The target is a toxin from Rhizobiaceae.

Target sequence: MKTLIFAPKATADIDHIYDYTDETWGYNQAEEYTFGIRDFCRALSLGERSGRKIDQIKRGYRALAYGSHFIVYRETPTTISIIRVLHQRMNIGGHL

Starting nanobody binder, numbered sequentially along its chain: DVQLVESGGGLVQAGGSLRLSCAASGFTYPVELAYWGRQAPGKGREWVSGIRWRTGSTAYAKSVKGRFTISRDNAKNTLYLQMNNLKPEDTALYYCARVVGTGYEIFYWGQGTQVTVSS

Predicted structure:
Amino acid sequence: MKTLIFAPKATADIDHIYDYTDETWGYNQAEEYTFGIRDFCRALSLGERSGRKIDQIKRGYRALAYGSHFIVYRETPTTISIIRVLHQRMNIGGHL
Amino acid sequence: DVQLVESGGGLVQAGGSLRLSCAASGFTYPVELAYWGRQAPGKGREWVSGIRWRTGSTAYAKSVKGRFTISRDNAKNTLYLQMNNLKPEDTALYYCARVVGTGYEIFYWGQGTQVTVSS
Repeated sequence: MKTLIFAPKATADIDHIYDYTDETWGYNQAEEYTFGIRDFCRALSLGERSGRKIDQIKRGYRALAYGSHFIVYRETPTTISIIRVLHQRMNIGGHL
Repeated sequence: DVQLVESGGGLVQAGGSLRLSCAASGFTYPVELAYWGRQAPGKGREWVSGIRWRTGSTAYAKSVKGRFTISRDNAKNTLYLQMNNLKPEDTALYYCARVVGTGYEIFYWGQGTQVTVSS
């Protein structure tokens, strides 16, 4: 099991997703969806899922889709560091 | 070391009640969000309820709203889930989790406590 950490920009990404979801579908949906994002990232730290390498965009980074978003992260032997949570329509490279 | 330890699970008949506790130790950073999740056999993890630690603002999954109540005791560093009018479909491993802030966000979770509701 690896330590699961969210970088400041990833935390801000989740906060923005929360606000948008709350505005669009309400408070309970926002709590549920952002739980889903964090729980899906937990699956990475447990070794239950693995993202694709995106070295062509940024060396050492991986990405995996959840819902309408890509989770962009780095992995070491002891940590999973979530770098960004970006909408699937966004250019990943332009936001790293 | 940081630990989250759930307790209060067990076997209960449908219509019954249980109170779950989640004791936290070793935390040095402010808690932002605490919640309960559950996992039934052969199913994915499901969000049950959450509480924003500072404000006390709560939210519930549709399937448990009106039956379950989340609360926290800041002095005891403990999260609670009061579960009333339990149904067989509430049978699951219940786990607590915390999101803490350090400039980064760190996500911790416990191993869970089993709740089994017989019909």

All structures and binding outcomes here are computed predictions, not measurements.

## Variant 1: A59F

Q: What does A59F, in the binder's CDR2 loop, do?

A: Predicted affinity stays about the same. Alanine and phenylalanine both rest against target Y27 and E31, so the ring finds no new partner. The starting design remains the current lead.

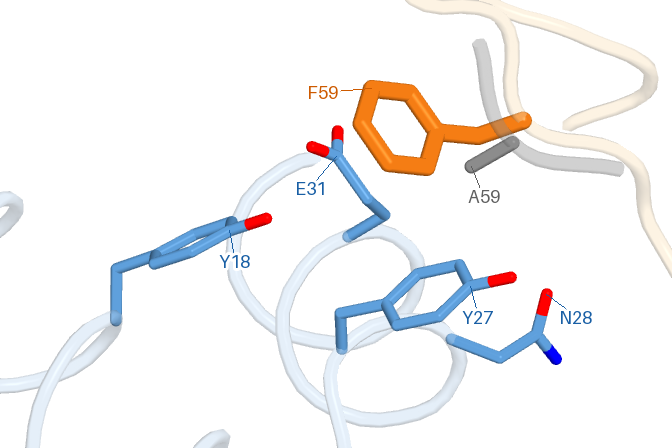
A59F with target Y18, Y27, N28 and E31, showing the old side chain in gray, the new one in orange and target residues in blue. The close-ups each come from a single predicted structure, whose polar contacts are dashed; the description keeps to bonds found in a majority of the models.

## Variant 2: F107W

Q: How does the binder fare with F107W in CDR3?

A: The modelled interaction gets weaker. Tryptophan keeps phenylalanine's backbone hydrogen bond with target L4 and its packing against L4, R38 and R42, and also reaches D39. Despite that added contact, the larger ring may fit less comfortably between the target's strand and helix.

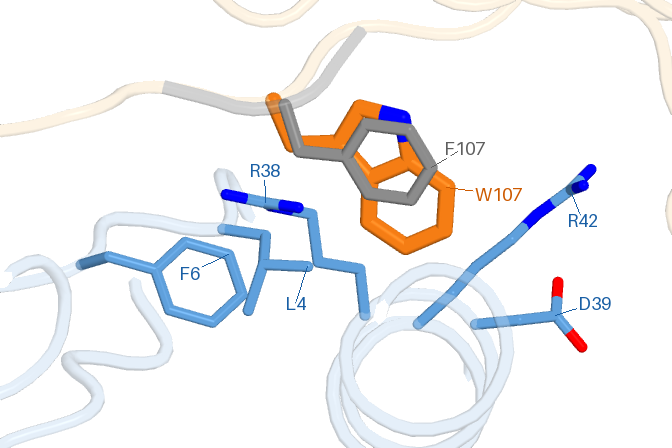
F107W with target L4, F6, R38, D39 and R42.

## Variant 3: R52N and V99Q

Q: What follows from pairing R52N in CDR2 with V99Q in CDR3?

A: Predicted affinity decreases sharply, and the binder cannot be placed reliably. In the current lead, R52 forms a salt bridge with target E31 and V99 lies against target R38. Removing the charge or replacing the small nonpolar side chain could be responsible, and the pair cannot be separated.

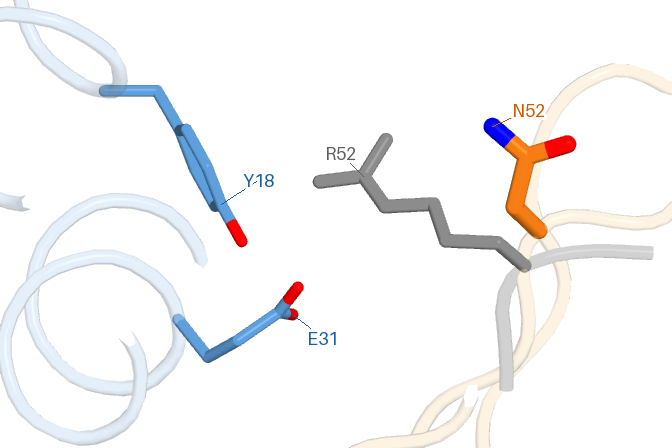
R52N with target Y18 and E31.

## Variant 4: G103F

Q: What happens when G103F adds a ring to CDR3?

A: The modelled interaction weakens. Glycine only grazes target P8. Phenylalanine makes a backbone hydrogen bond to target T11, but binder Y104 loses its packing against target I5, A7 and P8, suggesting a costly shift of the loop.

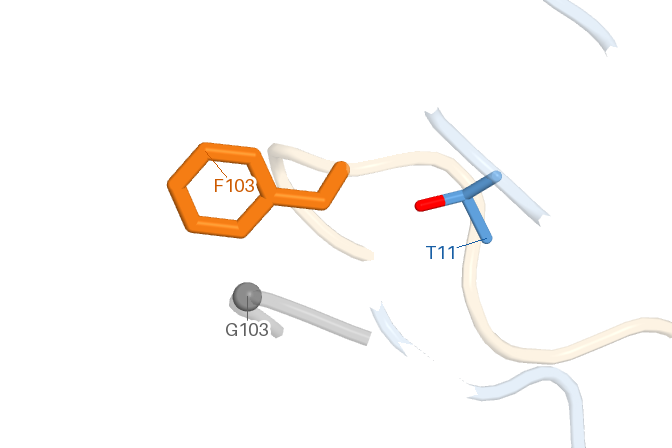
G103F with target T11, the old binder overlaid on the new pose.

## Variant 5: G103Y

Q: How does G103Y compare with the current lead?

A: Predicted affinity is essentially unchanged, and glycine stays. Tyrosine turns the faint touch on target P8 into packing, while binder Y95 loses its hydrogen bond to target D39. Gain and loss may cancel.

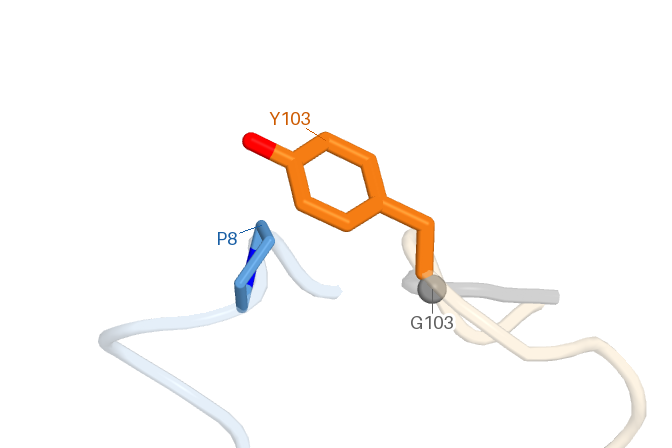
G103Y with target P8.

## Variant 6: A59Y and F107W

Q: What do A59Y in CDR2 and F107W in CDR3 do together?

A: The modelled interaction gets much weaker. Y59 keeps alanine's contacts with target Y27 and E31, while W107 trades target R42 for F6. Binder V99 also parts from target R38, and binder W109 from target L46. Tryptophan is unfavorable alone and probably contributes, but may not account for the whole drop.

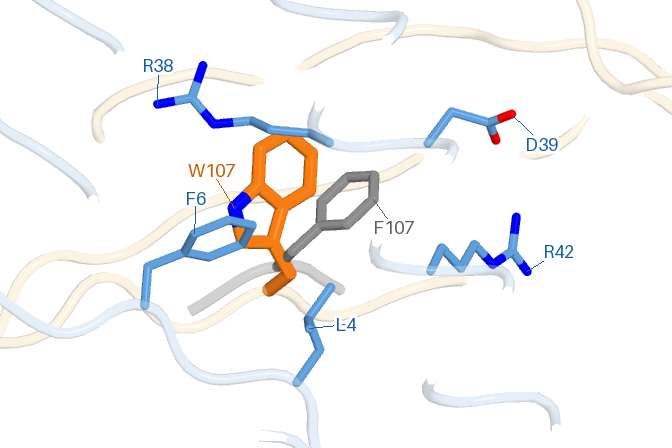
F107W with target L4, F6, R38, D39 and R42.

## Variant 7: Y104E and I106M

Q: What comes of combining Y104E and I106M in CDR3?

A: Predicted affinity increases, and both edits enter the current lead. E104 keeps tyrosine's packing against target I5 and P8 but gives up A7. Flexible M106 brushes target T3, L4 and I5, where isoleucine brushes only L4. Some contacts disappear elsewhere, including binder F107's backbone hydrogen bond with target L4. The contacts do not clearly explain the gain, and neither edit can take sole credit.

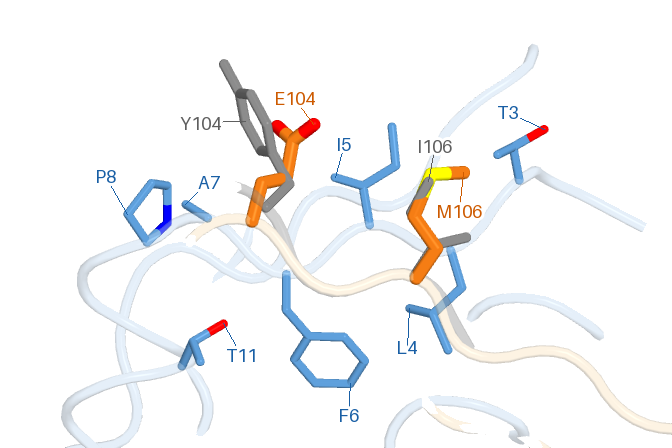
Y104E and I106M with target T3 through P8 and T11.

## Variant 8: A59S

Q: What is the effect of A59S in CDR2?

A: The modelled interaction holds steady, so alanine is retained. Serine sits against the same target residues, Y27 and E31, and its hydroxyl adds no hydrogen bond to them.

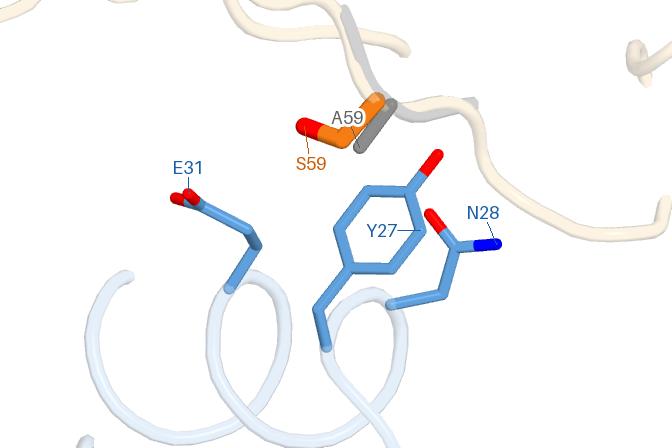
A59S with target Y27, N28 and E31.

## Variant 9: A59G

Q: What if A59G removes that side chain?

A: Predicted affinity hardly moves, and the current lead stands. Packing against target Y27 and E31 dwindles to a light touch on Y27, which suggests that it contributes little.

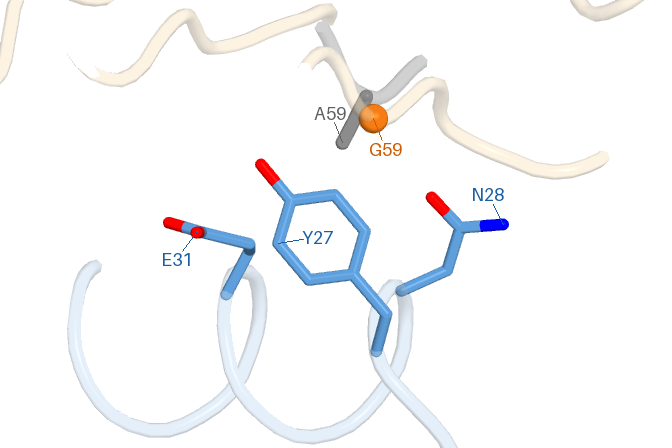
A59G with target Y27, N28 and E31.

## Variant 10: F107K

Q: How does F107K in CDR3 turn out?

A: Predicted affinity decreases greatly, with no dependable bound arrangement. Phenylalanine lies against target L4, R38 and R42, so lysine would bring a positive charge close to those arginines. Repulsion is a likely cause.

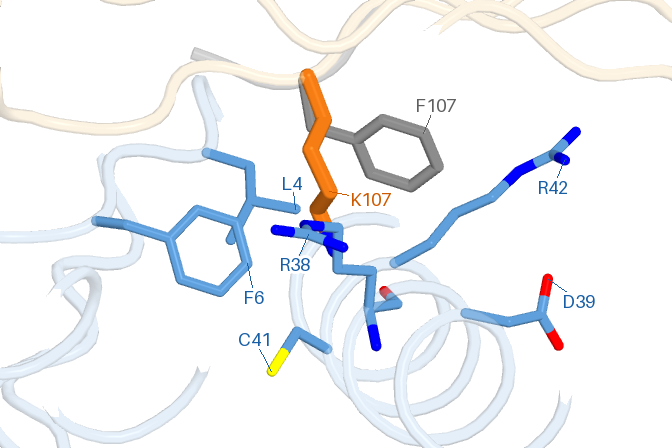
F107K overlaid on the earlier design's pose, with target L4, F6, R38, D39, C41 and R42.

## Variant 11: G103I

Q: What does the branched side chain of G103I do in CDR3?

A: The modelled interaction is about as strong as before, and glycine stays. Isoleucine keeps the backbone hydrogen bond that G103 now makes to target T11 and adds packing against P8. Perhaps offsetting this, binder E104 loses its packing with target P8, and binder F107 with target R42.

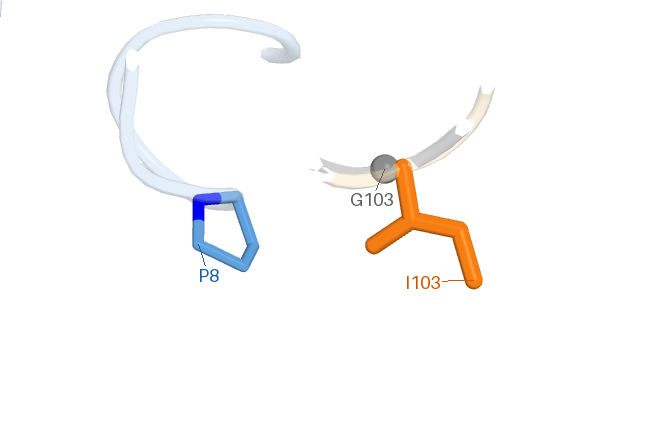
G103I with target P8.

## Variant 12: F107L

Q: What results from F107L in CDR3?

A: The modelled interaction gets stronger, making this the current lead. Leucine keeps the packing against target L4 and R38 and lets go of R42. A smaller, uncharged side chain may settle more easily between strand and helix.

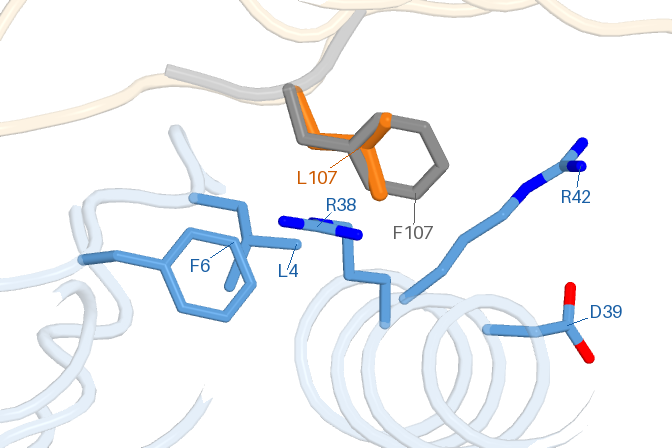
F107L with target L4, F6, R38, D39 and R42.

## Variant 13: E104P and E105Y

Q: How do the neighboring CDR3 edits E104P and E105Y fare?

A: Predicted affinity decreases. P104 still meets target P8 but loses I5. Y105 keeps the backbone hydrogen bond with target F6 and the contact with T11, and adds packing against F6. Proline's rigidity or the loss of negative charge near target R38 could matter, but neither edit is tested alone.

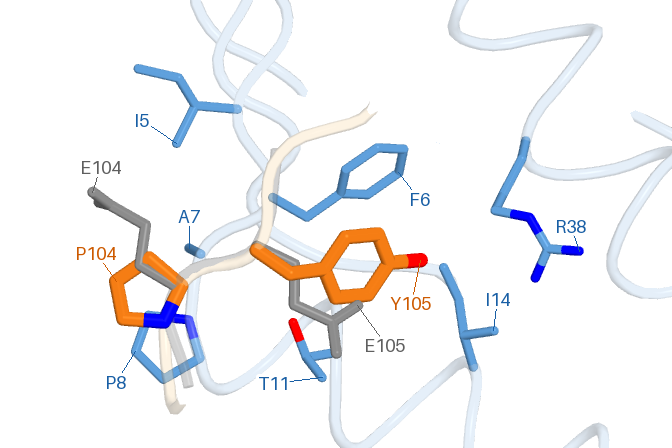
E104P and E105Y with target I5, F6, A7, P8, T11, I14 and R38.

## Variant 14: G101S

Q: What does G101S in CDR3 do?

A: The modelled interaction becomes weaker. Neither residue touches the target consistently, and binder E105 even gains packing against target F6, so the contacts leave this unexplained. Glycine may permit a loop shape that serine disfavors.

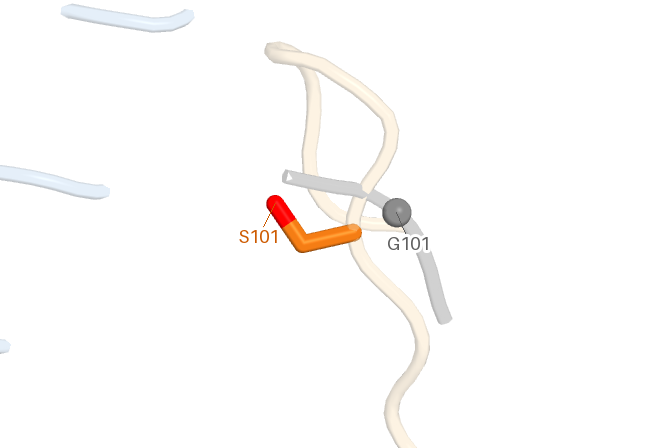
G101S, with no target residue near enough to show.

## Variant 15: A59R and L107N

Q: What happens with A59R in CDR2 plus L107N in CDR3?

A: Predicted affinity stays level, and neither edit is kept. R59 retains contact with target Y27 and E31, while N107 exchanges target L4 and R38 for F6. Among other shifts, binder K62 meets target N28, and binder R52 loses its salt bridge with target E31. Opposing effects may balance.

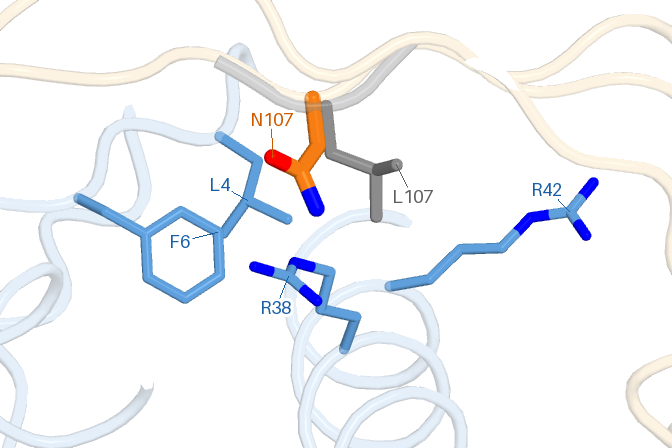
L107N with target L4, F6, R38 and R42.

## Variant 16: L107Q

Q: What does L107Q in CDR3 bring?

A: Predicted affinity increases, and the edit joins the current lead. Glutamine keeps leucine's packing against target L4 and R38, adds F6, and restores the backbone hydrogen bond with L4. It also hydrogen-bonds to the backbone of R38, which leucine's side chain cannot do. Its reach and neutral amide plausibly let it link strand and helix. Elsewhere, target D39 gains a hydrogen bond with binder Y35 and loses its salt bridge with binder R45.

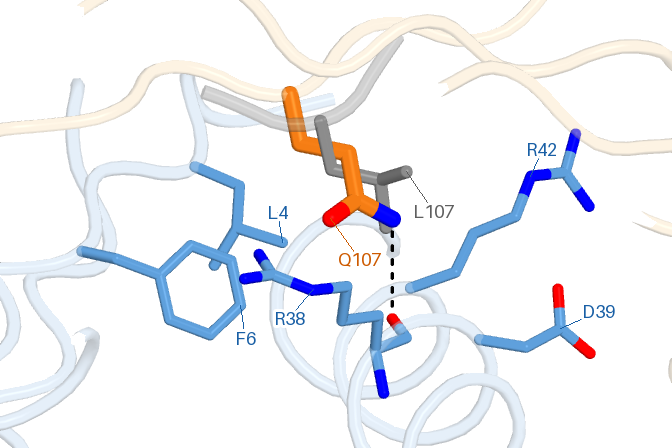
L107Q with target L4, F6, R38, D39 and R42.

## What the predictions favor

Variant 16 is the best design, carrying Y104E, I106M and F107Q relative to the start, and its modelled interaction is far stronger than the starting design's.

Final sequence: DVQLVESGGGLVQAGGSLRLSCAASGFTYPVELAYWGRQAPGKGREWVSGIRWRTGSTAYAKSVKGRFTISRDNAKNTLYLQMNNLKPEDTALYYCARVVGTGEEMQYWGQGTQVTVSS

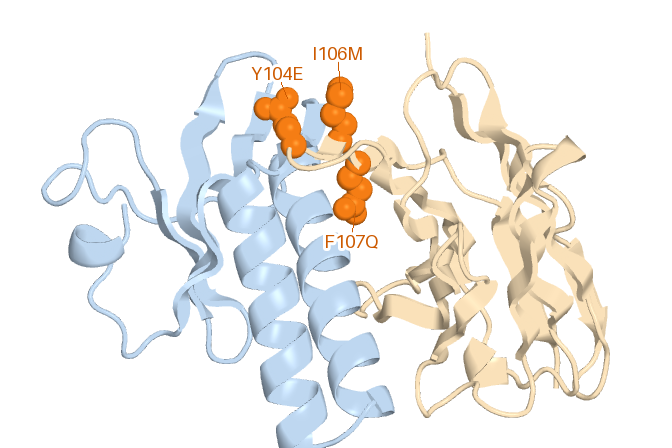
The final complex, with the target pale blue, the binder pale orange and the side chains that differ from the start as orange spheres.

The predictions favor a CDR3 that pairs with the target's strand, backbone to backbone, from binder E105 to target F6 and binder Q107 to target L4. Position 107 does best with a medium-sized, uncharged side chain, especially glutamine. E104 and M106 are favored as a pair, and acidic E105 complements target R38.

Along the target's helix, binder L33, Y35 and W47 cover F35 with nonpolar and aromatic surfaces, binder Y35 and Y95 hydrogen-bond to D39, and binder R52 offers a positive charge to E31. Framework W109 rests against target M1, L4 and R42. These roles come from the modelled contacts, as none is tested by a single edit.

Binder position 59 tolerates varied side chains, and enlarging G103 brings no gain. The predictions argue for keeping G101 and for avoiding tryptophan or lysine at 107, phenylalanine at 103, and the pairs R52N with V99Q and E104P with E105Y.